# Side-chain replacements in an antibody Fv against Vibrio TonB

The target was the energy transducer TonB from Vibrio, possibly a single domain of it: SQGGGAQLAGSGGPTPLATFQPQMPRKAAKAGIEKGVVLLEFTVNARGAVGDIKVLKEQPRRLGLGRAARKTVSKWIFKPKLVDGKPVSSRLSQEIEFSTN

The starting Fv, with heavy and light chains each numbered sequentially: VH: DVQLQESGPSLVKPSQTLSLTCSVTGDSVSSGLWSWIRKFPGNRLEYMGYVFDEEYIYYNPSLKSRISITRDTSKNQYYLDLNSVTTEDTATYYCANGSLDYWGQGTLVTVSA VL: DIVLTQSPATLSVTPGNSVSLSCRASQSIRSNLHWYQQKSHESPRLLIKYASERVSGIPSRFRGRGRGTRFRLSINSVETEDFGMYFCQQSYYMPYTFGGGTKLEIK

Predicted complex (target, then binder):
């Protein structure tokens, strides 16, 4: 489904313009974490900017992964979805992976 | 057909501000991302940053307190300002779109006393 | 920053022969690796995006492959117009970074 499923940006919806990934937080790296994942839900508005970011899942917790993912995704820019040639707001979910390798 | 063209001085003295203009034709600066990249002697390329609009701007941390990228949608131009330059800022400067598939010709800027 | 290491620094090739250029990333960038050609006195030209997607208008003799940390650009039957510099660039992490380049030259 578009609201919370595996539907990705660019699959009939907004397409990425700048969707760079976060680095592993220093706190998590010092704790020996080599991989992590955060699931986010967010809005791409009609200009292509991101807002209303919710962290749906964070593993491991309490090591800064959710905060880093939110901060990074808040800076993402998309080409917005077009409906009848007009840009519209869209709601997306995205899994953000963290890795030290 | 999108075209980008850099303009500005070719020689700048140390400690001054390097200021360049990118003129865009065939697309609107008000839509999309607009980038600056530089190429040092010896073929090392550095991504400097982009402007999307006045709220969404990226600067390479290596240039943080020295760089400003702005735009003027009425002129269909965007700009690079690099403060407090040294001879190490000598490079060919390119403007490019966000996906880096359209580039200007490049302009060589030499920083010398 | 992600370091992209290109090898070899220089490739000498006789037109008609095939070559392969290497780009290695300091950590995984998945498929977010792009290849550019830059000839003398010209701006960079995008050849391949996302590791393997040839840009419209780029000859089929150019082929990209790879994922993760290791990427290659192949040029089958090199033509005289192919000589010049080749750069890889990653867009997975900010800042975007470029490799040091491979010079493709005649011989």

All structures and binding outcomes here were predicted, not measured.

## Variant 1

Heavy p.Leu33Phe was combined with light p.Ser91Arg/p.Tyr92Asn/p.Tyr93Val. In CDR-H1, Leu33 had rested against target Leu17, Ala18 and Ile77. In CDR-L3, Ser91 had grazed target Phe20, Tyr92 had packed and shared a backbone hydrogen bond with target Gln21, and Tyr93 had covered target Gln21, Pro22 and Gln23.

The predicted binding verdict was much worse than for the starting design, which remained the running best. No reliable pose emerged. Crowding and lost aromatic packing may have contributed, but no single replacement could be blamed.

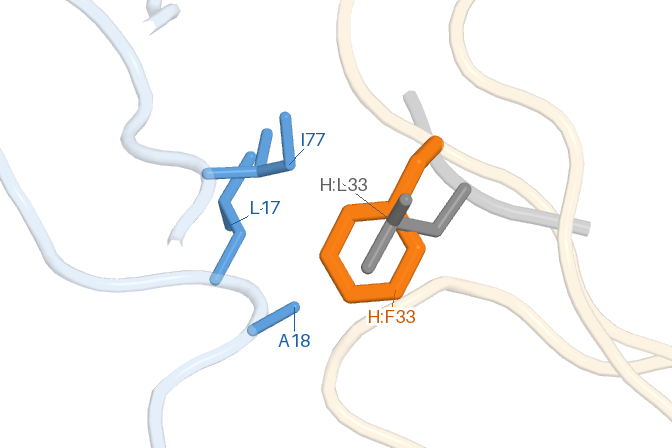
Heavy p.Leu33Phe beside target Leu17, Ala18 and Ile77, with the old side chain gray, the new one orange and target residues blue. Throughout, dashed lines are the polar contacts of just the one model drawn; only those that persist from model to model count as bonds in the text.

## Variant 2

Heavy p.Ser31Arg altered a CDR-H1 residue that had no persistent contact with the target.

Carrying this replacement, the binder was predicted to attach far less firmly, and the variant was dropped. The complex could not be modelled with confidence, a result the contacts did not explain.

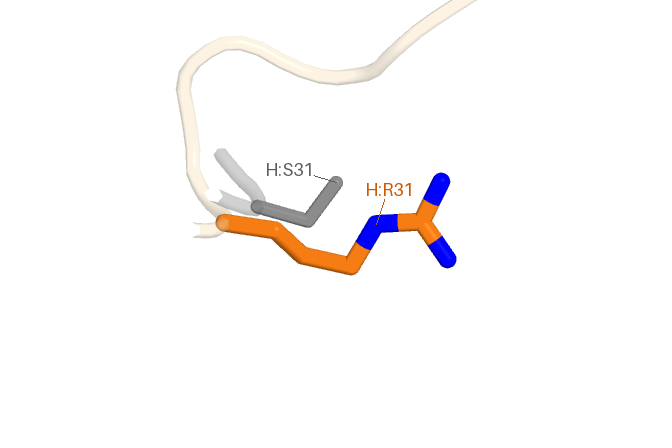
Heavy p.Ser31Arg laid onto the earlier design's pose, with no target residue near enough to draw.

## Variant 3

Light p.Tyr93Phe removed the hydroxyl from the ring lying against target Gln21, Pro22 and Gln23.

The predicted effect on binding, judged against the running best, was about neutral, so tyrosine stayed. Phenylalanine still touched target Gln21 and Gln23, suggesting that neither the hydroxyl nor the Pro22 contact mattered much.

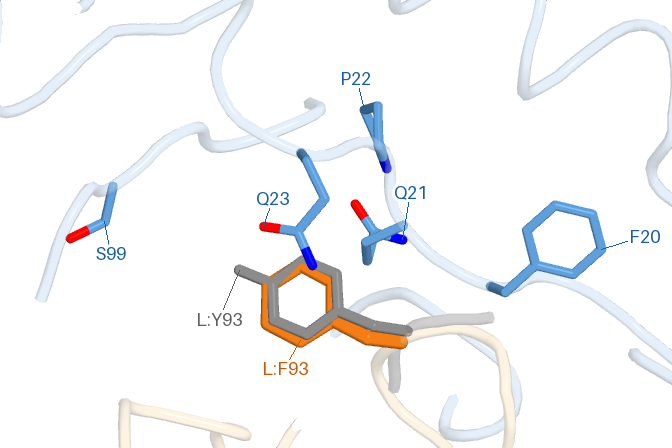
Light p.Tyr93Phe with target Phe20, Gln21, Pro22 and Gln23.

## Variant 4

Heavy p.Glu55Asp shortened an acidic CDR-H2 side chain that had no steady partner on the target.

The modelled interface was plausibly less stable afterward, and glutamate was kept. The pose became uncertain even though the charge was preserved, and no lost contact accounted for this.

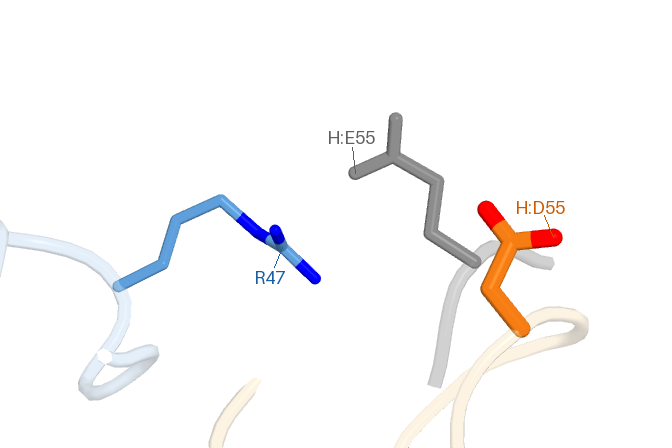
Heavy p.Glu55Asp with target Arg47.

## Variant 5

Light p.Tyr93Thr put a small, branched side chain in place of the ring that covered target Gln21 through Gln23.

The predicted binding call was a large loss, and the running best stood. No dependable pose was found. Threonine, like the valine in variant 1, branches at the beta carbon, which may suit this part of CDR-L3 poorly.

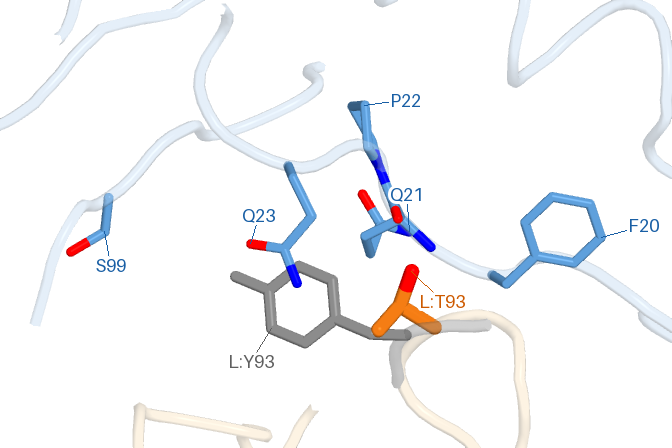
Light p.Tyr93Thr laid onto the earlier design's pose, with target Phe20 through Gln23.

## Variant 6

Heavy p.Tyr56His changed a CDR-H2 ring that had packed against target Ala49.

The computed binding verdict was greatly improved, and this variant became the running best. Histidine lay against target Ile77 instead, a strand residue also contacted in the starting design by heavy Leu33, Tyr50 and Phe52. The smaller ring probably fitted more easily into this cluster.

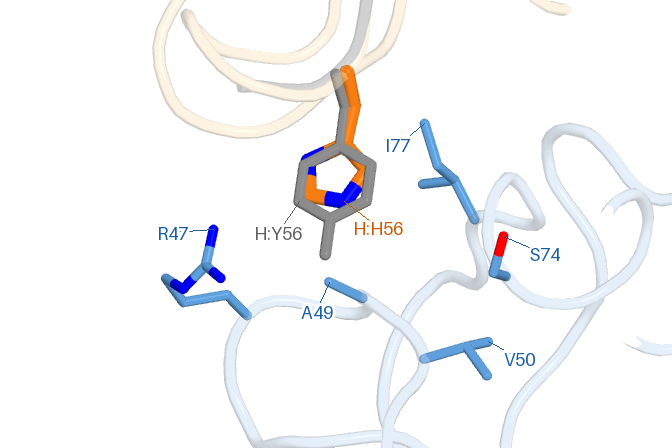
Heavy p.Tyr56His with target Arg47, Ala49, Ser74 and Ile77.

## Variant 7

Heavy p.Asp53Thr removed the CDR-H2 carboxylate that formed a salt bridge with target Arg47.

With this replacement, the binder was expected to hold less firmly, so aspartate was retained. Threonine found no lasting partner. Heavy Tyr50 gained packing on target Ile77, but heavy His56 left that residue and heavy Leu33 left target Ala18. The missing charge pair was the likeliest cause.

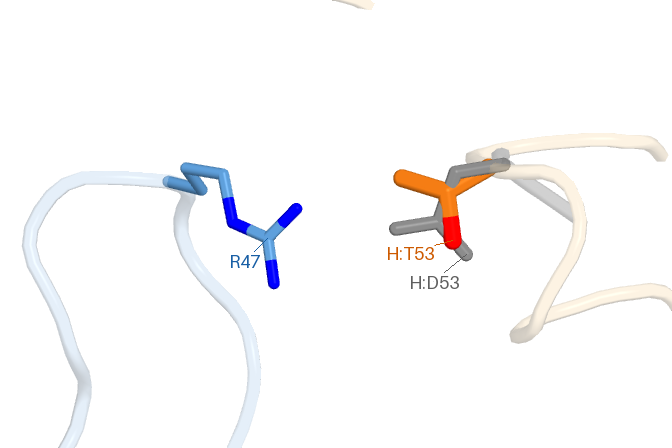
Heavy p.Asp53Thr with target Arg47.

## Variant 8

Light p.Tyr93Asn substituted a small amide for the ring packed along target Gln21 through Gln23.

Judged against the running best, the predicted effect was an improvement, and Asn93 was carried forward alongside heavy His56. The asparagine hydrogen-bonded to target Gln21, and the pose shifted. Heavy Phe52 gained packing on target Arg47 and Ala49, as did heavy Tyr50 on target Ile77.

In exchange, light Arg30 lost its salt bridge to target Glu97, light Tyr92 its backbone bond to target Gln21, and heavy Leu33 its contact with target Ala18. A compact polar residue may have allowed CDR-H2 to settle more closely.

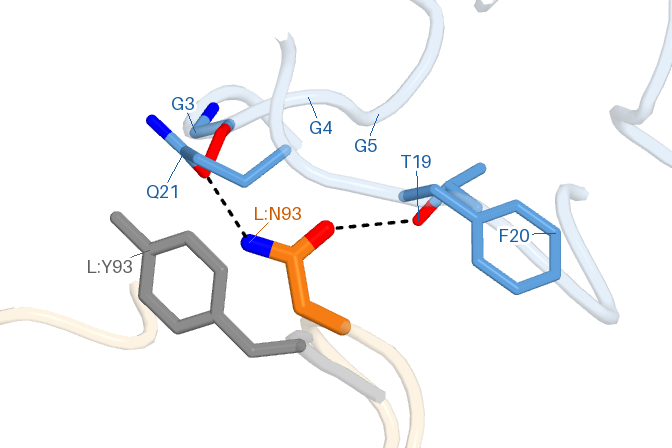
Light p.Tyr93Asn, with the old binder laid onto the new pose, beside target Gly3 through Gly5 and Thr19 through Gln21.

## Variant 9

Light p.Asn32Trp introduced a large ring at a CDR-L1 position that had made no consistent target contact.

The modelled interface was plausibly as stable as before, and the replacement was not adopted. Tryptophan packed against target Gly4, Gly5, Pro16 and Thr19. Light Ser91 and Tyr92 gained backbone hydrogen bonds to target Thr19 and Gln21, respectively, while light Asn93 lost its bond to Gln21. The added contacts apparently brought no net benefit.

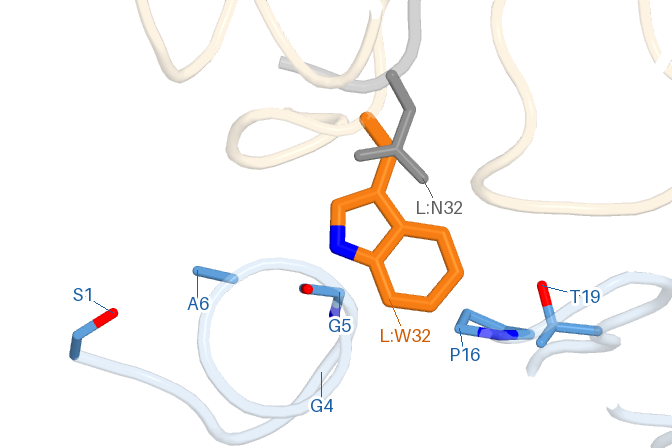
Light p.Asn32Trp with target Gly4, Gly5, Pro16 and Thr19.

## Variant 10

Heavy p.Leu33Glu placed a charge where leucine had packed against target Leu17 and Ile77.

The computed binding call was a severe loss, and leucine stayed. The variant had no trustworthy pose. Burying a carboxylate against these hydrocarbon side chains would probably cost its hydration without supplying a compensating partner.

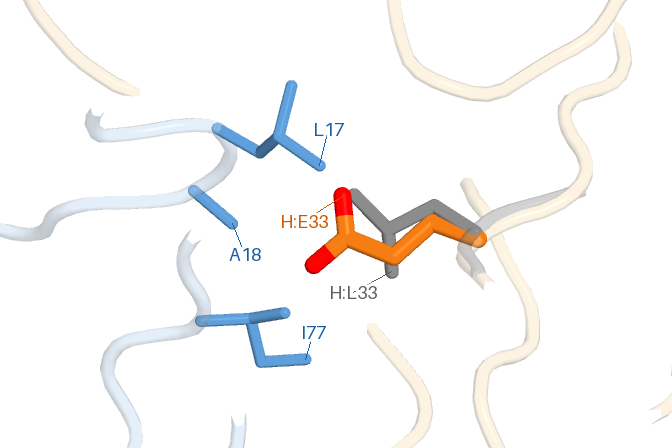
Heavy p.Leu33Glu laid onto the earlier design's pose, with target Leu17, Ala18 and Ile77.

## Variant 11

Heavy p.Tyr50Trp/p.Phe52Arg/p.His56Tyr was combined with light p.Arg30Ser. Heavy Tyr50, Phe52 and His56 had all touched target Ile77, with Tyr50 also reaching target Ala18 and Phe52 reaching target Arg47 and Ala49. Light Arg30 had leaned on target Gln2.

The predicted binding verdict was far worse, leaving the running best unchanged. No convincing pose remained. The variant reversed the favorable replacement at heavy 56, enlarged a neighboring ring and introduced a positive charge near target Arg47. Any of these might have hurt, but their effects could not be separated.

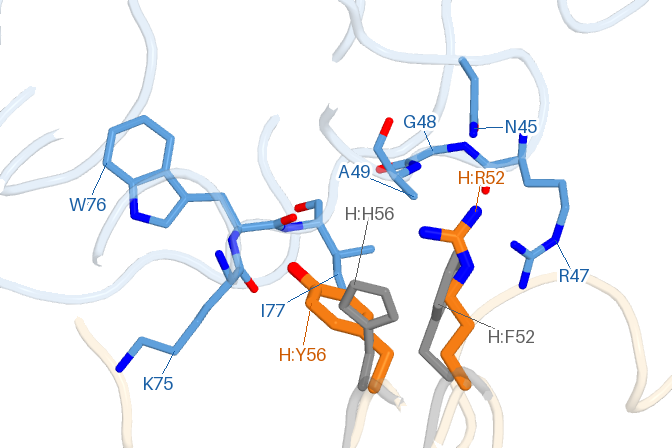
Heavy p.Phe52Arg/p.His56Tyr laid onto the earlier design's pose, with target Arg47, Ala49 and Ile77.

## Variant 12

Heavy p.Asp53Thr was tried again, now with light Asn93 present. Aspartate had still been paired with target Arg47.

Carrying threonine, the binder was again predicted to attach less firmly, and the variant was set aside. Thr53 only brushed target Arg47. Heavy Phe52 lost target Ala49, light Arg30 lost target Gln2, and light Tyr92 took over hydrogen bonding to target Gln21 from light Asn93. A decline in both backgrounds supported the value of the salt bridge.

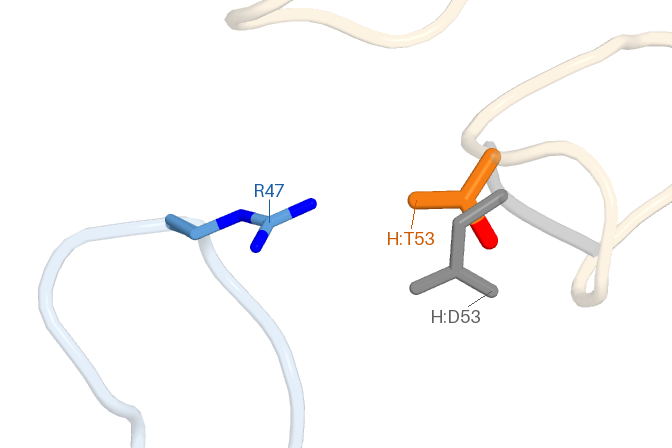
Heavy p.Asp53Thr with target Arg47.

## Variant 13

Heavy p.Ser31Arg/p.Ser99Glu was combined with light p.Arg30Asp/p.Asn93Ser. Heavy Ser31 had lacked a steady contact, and heavy Ser99, in CDR-H3, had just reached target Leu17. Light Arg30 had packed on target Gln2, and light Asn93 had hydrogen-bonded to target Gln21.

The predicted effect relative to the running best was an improvement, and all four replacements were carried forward. Heavy Glu99 packed against target Leu17 and formed a salt bridge with target Lys79. Light Asp30 hydrogen-bonded to target Ser1, and light Ser93 rested on target Gln21. Light Asn32 now touched target Gly4 and bonded to the backbone of target Gly5 and Ala6.

The new charge pair and the hold on the target's N-terminal segment were plausible contributors, though neither was isolated. Heavy Arg31 made no stable contact, and its tolerance here, unlike in variant 2, was unexplained.

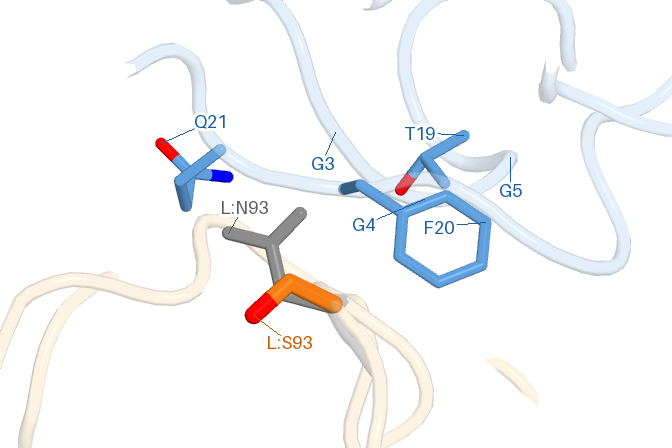
Light p.Asn93Ser with target Gly3 through Gly5 and Thr19 through Gln21.

## Variant 14

Light p.Ser93Asn restored the amide where serine had packed against target Gln21.

The modelled interface was plausibly about as stable as before, so serine remained. Asparagine hydrogen-bonded to target Thr19, while light Asn32, Tyr50 and Tyr92 lost contacts with target Ala6, Gly5 and Gly4, respectively. Either small polar residue seemed acceptable, suggesting that the gain in variant 13 came mainly from its other replacements.

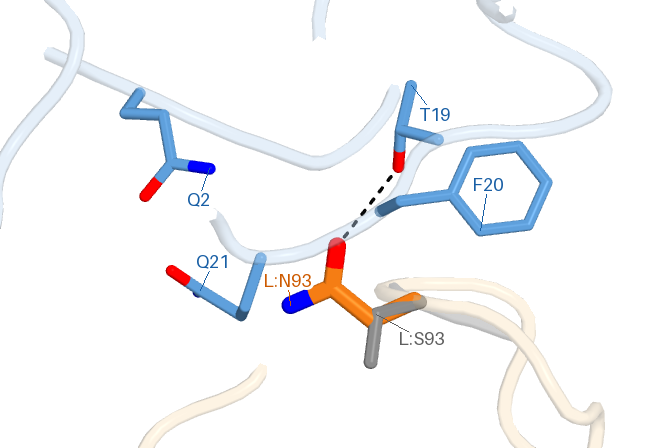
Light p.Ser93Asn with target Gln2, Thr19, Phe20 and Gln21.

## Variant 15

Light p.Tyr92Gln replaced a CDR-L3 residue that had packed on target Gly3 and made backbone hydrogen bonds with target Gly4 and Thr19.

The predicted binding call was a large loss, and tyrosine was kept. The pose moved, Gln92 had no steady partner, and light Asn32 lost its hold on target Gly4 through Ala6. Glutamine has the same backbone groups, so the ring had probably helped position the glycine-rich segment for those bonds.

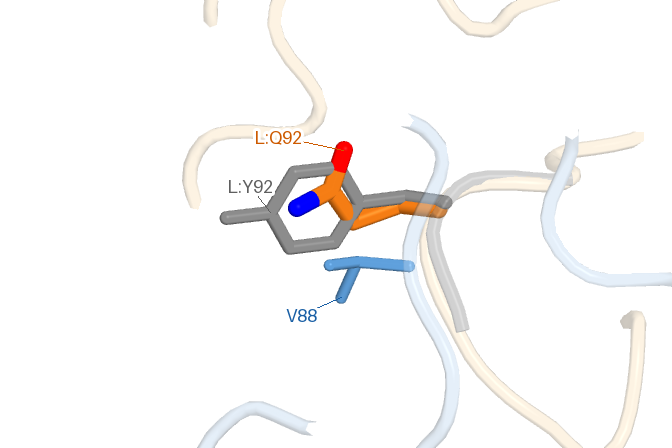
Light p.Tyr92Gln, with the old binder laid onto the new pose, beside target Val88.

## The final design and what the target favors

Variant 13 was the best overall, with a confidently modelled interface and predicted binding far better than at the start. It carried heavy p.Ser31Arg/p.Tyr56His/p.Ser99Glu and light p.Arg30Asp/p.Tyr93Ser.

Its sequence was: VH: DVQLQESGPSLVKPSQTLSLTCSVTGDSVSRGLWSWIRKFPGNRLEYMGYVFDEEHIYYNPSLKSRISITRDTSKNQYYLDLNSVTTEDTATYYCANGELDYWGQGTLVTVSA VL: DIVLTQSPATLSVTPGNSVSLSCRASQSIDSNLHWYQQKSHESPRLLIKYASERVSGIPSRFRGRGRGTRFRLSINSVETEDFGMYFCQQSYSMPYTFGGGTKLEIK

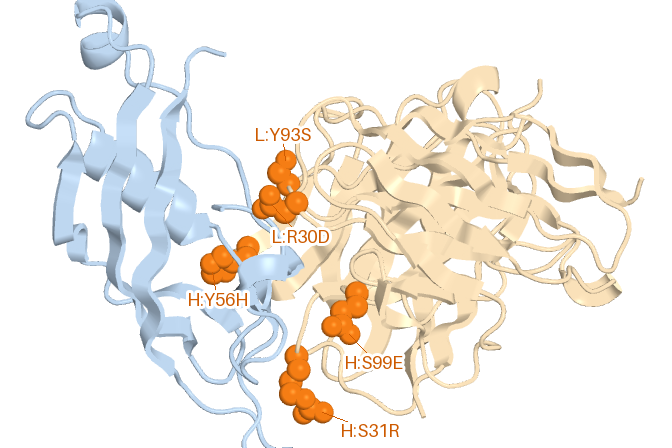
The final complex, with the target pale blue, the binder pale orange and side chains differing from the start as orange spheres.

The predictions favored close packing around target Leu17, Ala18 and Ile77, supplied by heavy Leu33, Tyr50, Phe52 and the compact ring of His56. Acidic side chains suited the nearby positive charges: heavy Asp53 paired with target Arg47, and heavy Glu99, never tested alone, with target Lys79.

On the light chain, they favored keeping the Tyr92 ring against the glycine-rich N-terminal segment, with Asn32 bonding to that segment's backbone. A small, unbranched polar residue suited light 93, beside target Gln21. Light Met94 and Tyr96, never varied, bonded to the backbone of target Thr19 and Leu17, respectively.

The predictions argued against an acid at heavy 33, loss of the charge at heavy 53, loss of the ring at light 92 and, at least in the starting pose, beta-branching at light 93. They also advised care at positions without steady contacts, such as heavy 31 and 55, where single replacements weakened predicted binding.